# A nanobody against a Rhizobiaceae DUF3168 protein

Let's begin with the surface our nanobody covers: a stretch of beta strands bearing aromatic and aliphatic side chains, bordered by loops rich in aspartate. It belongs to a DUF3168 domain-containing protein from Rhizobiaceae.

Here is the target: MSVSVSLQDLVLDLLKSARAVSDIVNGRIIDGPDEDTTFPFISFGPDDSVRDDAECIPGRRQTMQLDCWSRDQGKLWPCKRLVDAVVGALHEAEGELSVGALASLRVVLARTFLDGDGKTAHGVVQVTATVEEPVE

And here is the starting binder: EVQLVESGGGLVQPGGSLRLSCTTSTSSFSLYAMGWYRQAPGKQRELVASIWYKGFKIYADSMKGRFTISRDNARNTVFLEMNNLTTEDTAVYYCNAKRFLIFRGEVSYWGQGTQVTVSS

A model of the two together, with the target as the first chain:
């Protein structure tokens, strides 16, 4: 099991445990959504966009993206509410990884916009974890 | 910087089919949401279809059922299959690549476009 898979499992657990999130998506946190997926929902985005913008840190940084989706006749506020709930569940959250040790979890991007179809609201949340690898 | 090269446009009769391709120059193709847009003369550019990470697809209402977007991450290519074309589909079709970066937010790149002309 990799650190990225362990982080995804933790993020999933944090989101499922947050009532503000579960009240909106009713457990719809989906790795591979399709045309039949019920709105609103959260999906996993790319999980490898780590930039080394800071000092050298002993450990790893892993960034995950979450995509929040709602469809409310072009209204943005339901998606903004979902994004806010996701940020609240993840920012500076504590937890245990099955591989490595979580040193910090931080939301580094949260944005909401209307997609090109004019109907689908999309929220992008990026969270960065600092993870210390197991000592050998 | 990402370069996008569209191909597959051309002249086709009504009822015909075309397959558009867009190849990207980036080694990070899988990190991009890809899209096809079109612009007819005198009109605004409009979404045709987009395909997000892991295959989630959005279609404009008028394209659903006739057009199919797909991606091949191994070849850094996004496709648009267009069926049952009508003269109303005549436009320049543009490829778009989009991703979100921590400091820059949204970044978006466009191809130069490929002409699709539907006429008898």
């Amino acid at each position: 099991m990799s650190v990225s898979v362990s982080l995804q499992d933790l993020v999933l657990d944090l989101l499922k445990s947050a009532r503000a999130v579960s009240d909106i998506v009713n457990g719809r946190i989906i790795d591979g959504p399709d045309e039949d997926t019920t709105f609103p929902f959260i999906s996993f985005g790319p999980d490898d966009s780590v930039r080394d913008d800071a000092e050298c840190i002993p450990g790893r940084r892993q960034t995950m993206q979450l995509d929040c989706w709602s469809r409310d006749q072009g209204k943005l506020w339901p998606c903004k509410r979902l994004v806010d709930a996701v940020v609240g569940a993840l920012h500076e959250a504590e937890g245990e990884l099955s591989v490595g040790a979580l040193a910090s979890l931080r939301v580094v991007l949260a944005r909401t916009f209307l997609d090109g179809d004019g109907k689908t609201a999309h929220g992008v949340v990026q969270v960065t974890a600092t993870v210390e690898e197991p000592v050998e | 910087e990402v370069q996008l090269v569209e191909s597959g446009g051309g002249l086709v009769q009504p009822g015909g089919s075309l397959r558009l391709s867009c190849t990207t120059s980036t080694s990070s193709f899988s990190l991009y949401a890809m899209g096809w847009y079109r612009q007819a003369p005198g009109k605004q550019r409009e979404l045709v279809a987009s395909i997000w990470y892991k295959g989630f697809k959005i279609y404009a209402d008028s394209m659903k059922g006739r057009f199919t977007i797909s991606r091949d991450n191994a070849r850094n290519t996004v496709f648009l299959e267009m069926n049952n074309l009508t003269t109303e589909d005549t436009a320049v079709y543009y490829c778009n690549a989009k991703r979100f970066l921590i400091f820059r937010g949204e970044v978006s790149y466009w191809g130069q476009g490929t002409q699709v002309t539907v006429s008898s």

Every structure and outcome we discuss is a model's prediction, untested by experiment. Numbering runs sequentially along each chain, with no antibody scheme. Each design is built on the best so far, which we call the reference, and compared with it.

## The CDR loops across the strands

We start with three swaps in the binder: Y to K at position 53, L to Y at 101 and F to D at 103. Y53 lies against target G45 and P46 and hydrogen-bonds to Q65, L101 grazes target Q126, and F103 rests on target D53. What happens to predicted binding is that it drops sharply. The model cannot place this binder reliably. Lost ring packing or an acid beside target D53 could be responsible.

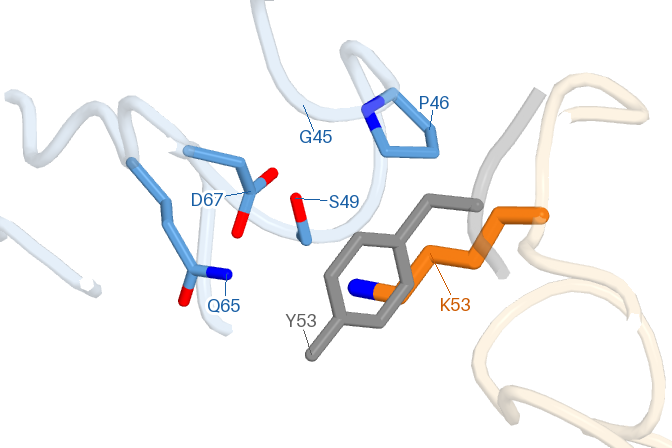
Y to K at position 53 near target G45, P46 and Q65, with the old side chain gray, the new one orange and target residues blue. Only one of the repeated predictions is pictured each time, with dashes for its possible hydrogen bonds; the text goes by what most predictions agree on, which may be fewer bonds.

Next come L to V at position 31 in CDR1 and F to M at 103 in CDR3. L31 touches target P46 and D48, and F103 touches target D53. The pair appears to improve predicted binding and becomes the reference. V31 keeps both partners, M103 moves to target D52, and binder K54 stops packing against target D31. These small shifts don't explain the gain.

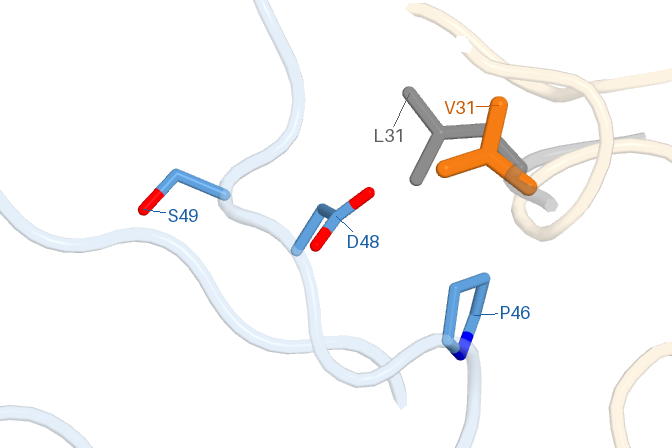
L to V at position 31, beside target P46, D48 and S49.

Now try W to N at position 52 and I to K at 58. Both CDR2 residues lean on target W69, with W52 also reaching H122 and I58 reaching D115 and D117. It would seem that predicted affinity ends up far lower. No dependable pose emerges, perhaps because target W69 loses two hydrophobic neighbors at once.

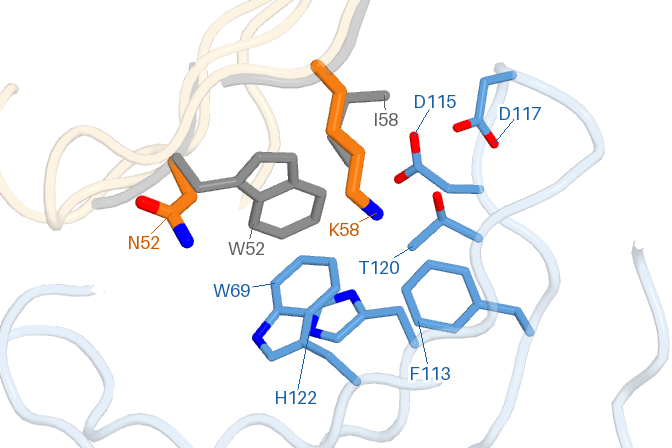
I to K at 58 and W to N at 52, laid onto the earlier pose near target W69, D115, D117 and H122.

Take V to K at position 31 with F to Y at 100. V31 meets target P46 and D48, while F100 sits on target F113 and V124, its backbone bonded to Q126. The predicted result is a loss in affinity, with uncertain placement. Both swaps add polarity at packing positions, and either might be the cost.

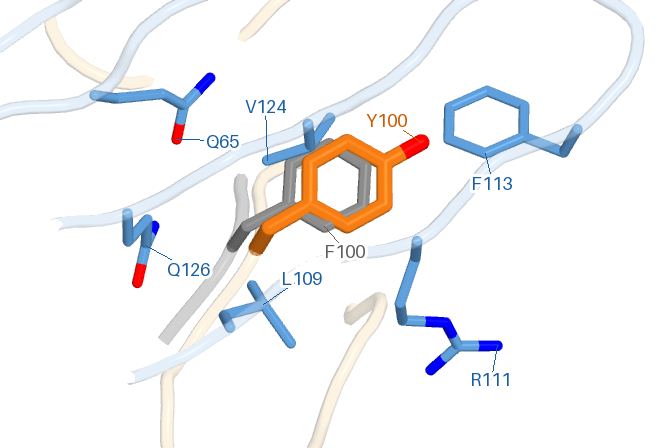
F to Y at position 100, among target L109, F113, V124 and Q126.

## CDR2 and its neighbors

Here we swap W to T at position 52 and K to D at 54. W52 contacts target W69 and H122, and K54 forms salt bridges with target D31 and D47. Predicted binding goes down. T52 retains only W69, and although binder I58 picks up target T120, D54 now sits close to target D31. Trading attraction for repulsion is a plausible cause.

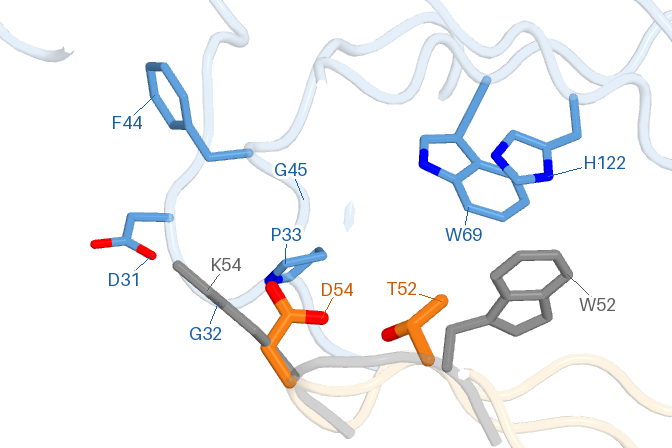
K to D at 54 and W to T at 52, with target D31, P33, W69 and H122.

This design combines S to Y at position 50, Y to H at 53 and E to K at 106. S50 brushes target D115, Y53 contacts target G45, P46 and Q65, and E106 has no regular partner. Together they appear to impair predicted binding. The pose is unresolved, so crowding by the much larger Y50 is only a guess.

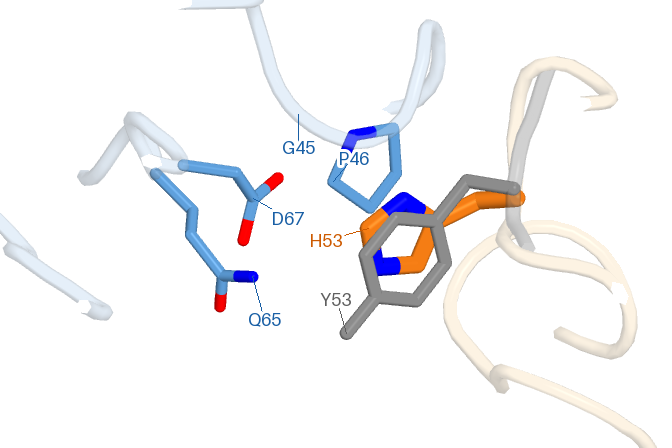
Y to H at position 53, near target G45, P46, Q65 and D67.

Consider F to S at position 56, L to I at 101 and I to N at 102. F56 nestles among target P33, D34, F41 and W69. L101 skims target V50, R51, D52 and Q126, and I102 rests on target V108. These swaps seem to leave predicted affinity much lower, without a trustworthy pose. Small polar side chains probably make poor substitutes at the two hydrophobic contacts.

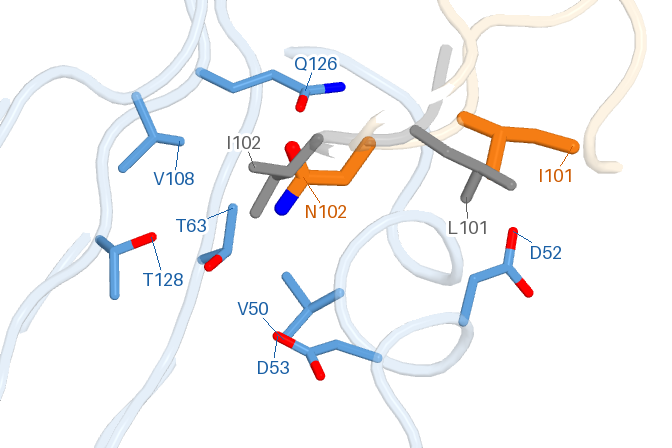
I to N at 102 and L to I at 101, near target V50, D52, V108 and Q126.

Now take Y to H at position 53 alone, replacing the ring that contacts target G45, P46 and Q65. The prediction is essentially no change in affinity, and we keep the reference. H53 still covers G45 and P46 but loses the hydrogen bond to Q65, which suggests that bond is dispensable.

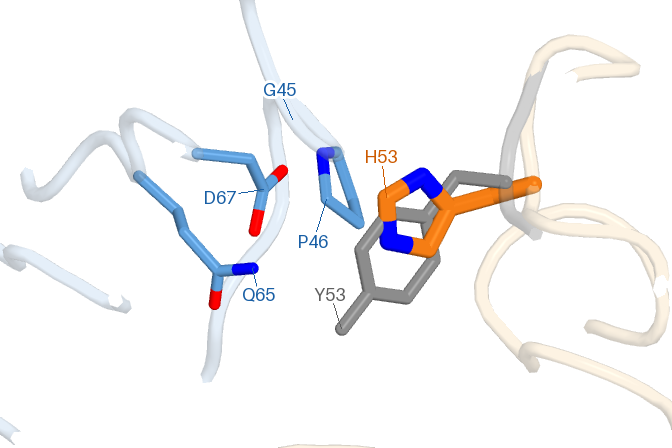
Y to H at position 53, beside target G45, P46 and Q65.

## The aromatic patch and the CDR3 edge

We turn to F to W at position 56, L to H at 101 and R to T at 104. F56 contacts target P33, D34, F41 and W69, while L101 and R104 both lightly touch the area around target D52. Modelled binding falls. W56 adds target F39 and a hydrogen bond to the D34 backbone, H101 only grazes Q126, and T104 has no steady partner. Losing a positive charge near an acid may outweigh the added contacts, but we cannot separate the swaps.

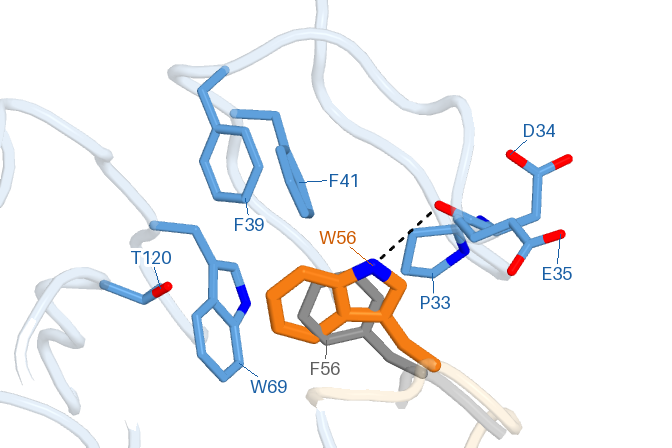
F to W at position 56, among target P33, D34, F39, F41 and W69.

Next is I to P at position 102, where the isoleucine lies against target V108. This swap appears to improve predicted binding greatly, giving us a new reference. P102 keeps V108 and adds target Q126. Proline restricts the backbone, so it may hold CDR3 in a shape that suits these strands.

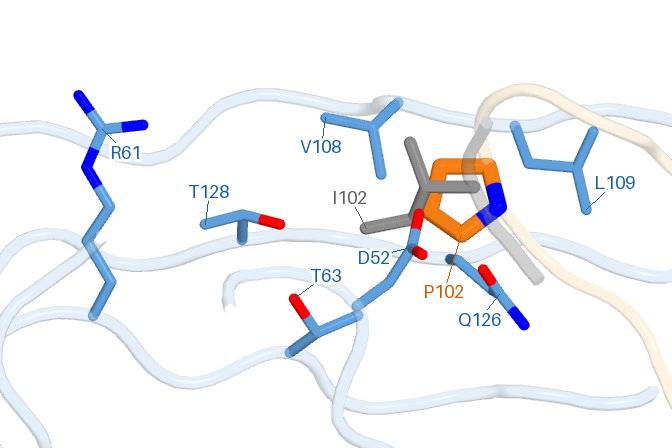
I to P at position 102, near target T63, V108 and Q126.

## CDR2 between target P46 and W69

Try S to H at position 50, W to N at 52 and Y to L at 53. S50 barely reaches target D115, W52 meets target W69 and H122, and Y53 meets target G45, P46 and Q65. It would seem that computed affinity is far lower, and the binder finds no convincing placement. Losing the flat ring at 53 or crowding position 50 might contribute, as might N52.

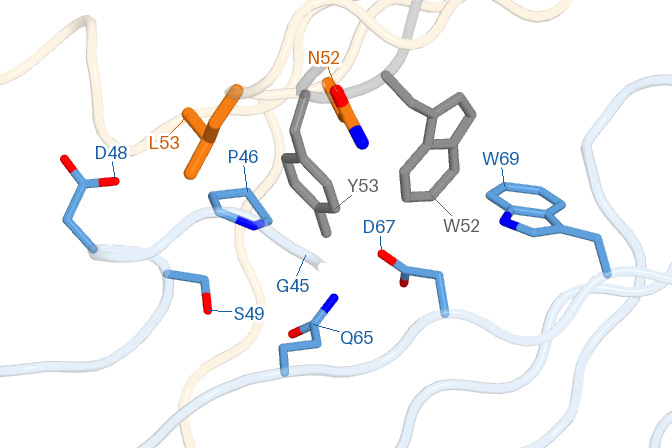
Y to L at 53 and W to N at 52, near target G45, P46, Q65 and W69.

Then come W to E at position 52, Y to H at 53 and K to N at 54. W52 and Y53 have the partners we just saw. K54 bridges to target D31 and D47, bonds to the D31 and G45 backbones, and touches P46. The prediction is a gain in affinity, and all three carry forward. E52 packs against target W69 despite the like charge of nearby D67, H53 hydrogen-bonds to the target backbone at F44 and G45, and N54 rests on target P33. A better-seated loop may compensate for the lost salt bridges.

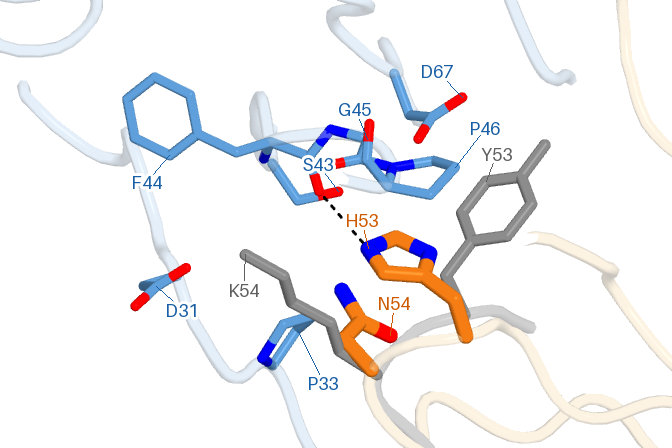
K to N at 54 and Y to H at 53, with target D31, P33, F44, G45 and P46.

Now we swap S to R at position 50, I to A at 58 and G to R at 105. S50 has no lasting contact, I58 packs against target W69, D115, D117 and T120, and G105 skims target L109. Predicted binding goes down steeply. R50 gains a salt bridge to target D115, R105 grazes target R111, and binder M103 gains a backbone bond to target Q126. But A58 scarcely reaches the target, H53 loses its bond to target G45, and P102 leaves target V108. The lost packing probably outweighs the new bonds.

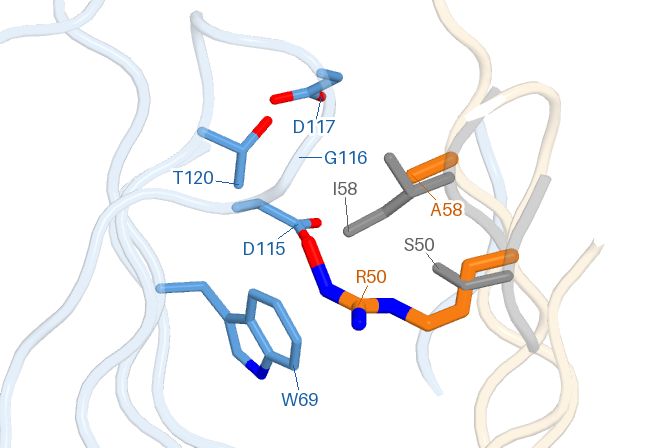
I to A at 58 and S to R at 50, beside target W69, D115, D117 and T120.

What about H back to Y at position 53? H53 bonds to the target backbone at F44 and G45 and covers G45 and P46. The reversal appears to impair modelled binding. Y53 keeps those contacts and adds a hydrogen bond to target D67, which E52 no longer approaches, so the contacts don't explain the loss. Since the two rings were equivalent earlier, the preference seems to depend on their neighbors.

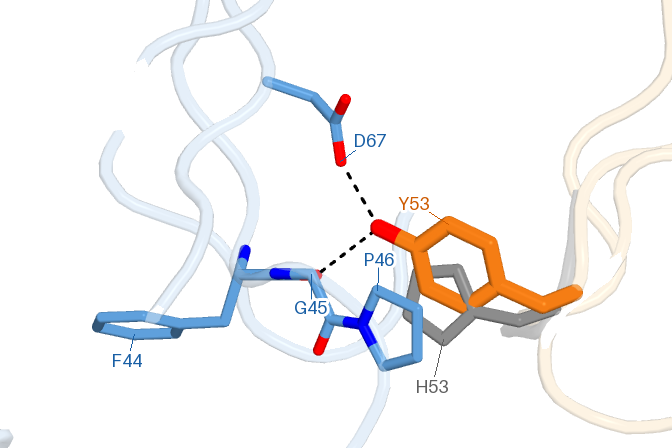
H to Y at position 53, with target F44, G45, P46 and D67.

We also take E back to W at position 52, where the glutamate lies against target W69 and near D67. This seems to leave predicted affinity lower. W52 regains target H122, and binder R99 bonds to the backbone of target S49, but H53 loses its bond to target G45 and F100 loses target L109. The bulky ring may shift the binder's seating.

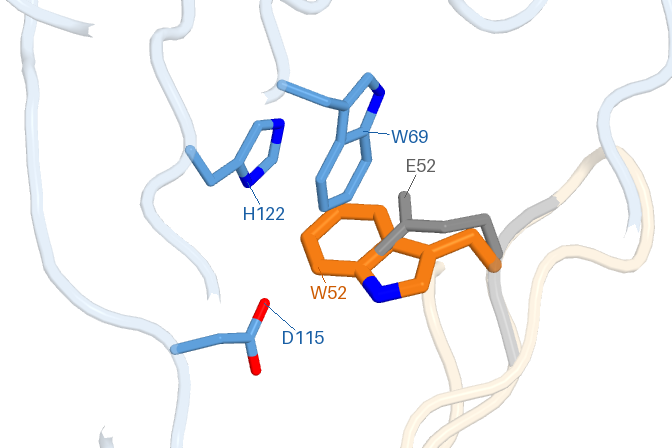
E to W at position 52, near target W69, D115 and H122.

Here are H to N at position 53 and I to W at 58. H53 holds target F44, G45 and P46, and I58 fits between target W69 and the loop carrying D115, D117 and T120. We get a large predicted loss in affinity and no reliable pose. Tryptophan may overfill that space, and asparagine lacks a ring to lay against P46.

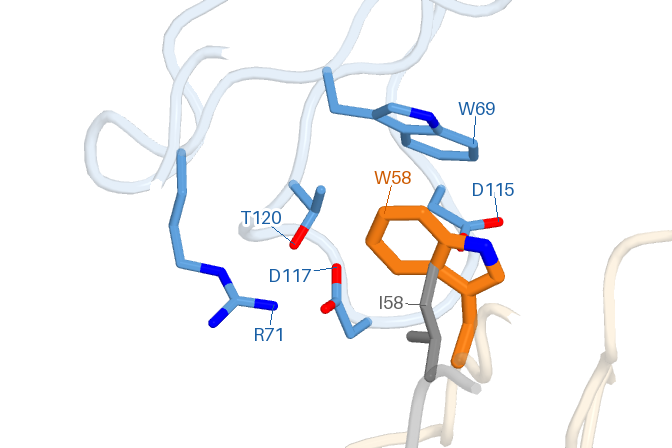
I to W at position 58, among target W69, D115, D117 and T120.

## CDR3 on the strand face

Consider F to W at position 100. F100 covers target L109, F113 and V124, its backbone bonded to Q126. What happens to predicted binding is that it stays about level, so the reference stands. W100 preserves all of this and also reaches target R111, suggesting room for a larger ring but little benefit.

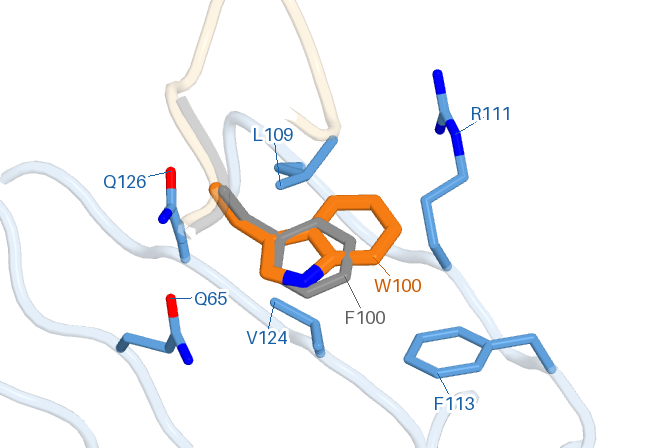
F to W at position 100, with target L109, R111, F113, V124 and Q126.

## What this surface asks for

The best design carries V31, E52, H53, N54, P102 and M103. It has a confidently modelled interface and is predicted to bind far better than the start.

Its sequence is: EVQLVESGGGLVQPGGSLRLSCTTSTSSFSVYAMGWYRQAPGKQRELVASIEHNGFKIYADSMKGRFTISRDNARNTVFLEMNNLTTEDTAVYYCNAKRFLPMRGEVSYWGQGTQVTVSS

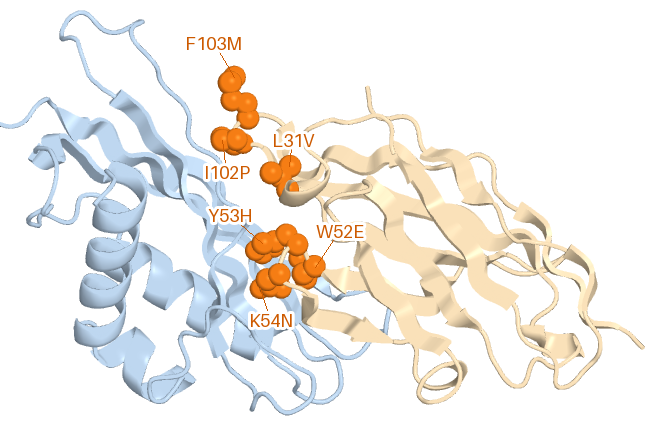
The final complex, with the target pale blue, the binder pale orange and side chains that differ from the start as orange spheres.

The predictions favor hydrophobic packing at two patches: binder F56 and a medium-sized I58 around target W69, and F or W at binder position 100 over target L109, F113 and V124. Proline at 102, against target V108 and Q126, is the clearest single gain. In CDR2, they favor H53 along the target backbone at F44 and G45, flanked by E52 and a neutral N54.

Around the rim, binder V31 touches target P46, L47 meets target G116 and D117, and D61 and R99 form salt bridges with target K119 and D48, respectively. Those last three binder residues were never varied.

The predictions discourage small polar residues at binder positions 56 and 102, resizing or charging 58, enlarging 50, and placing an acid at 54, though that evidence comes from combined swaps. And on this acid-rimmed surface, an extra salt bridge or hydrogen bond is not enough reason to expect tighter binding.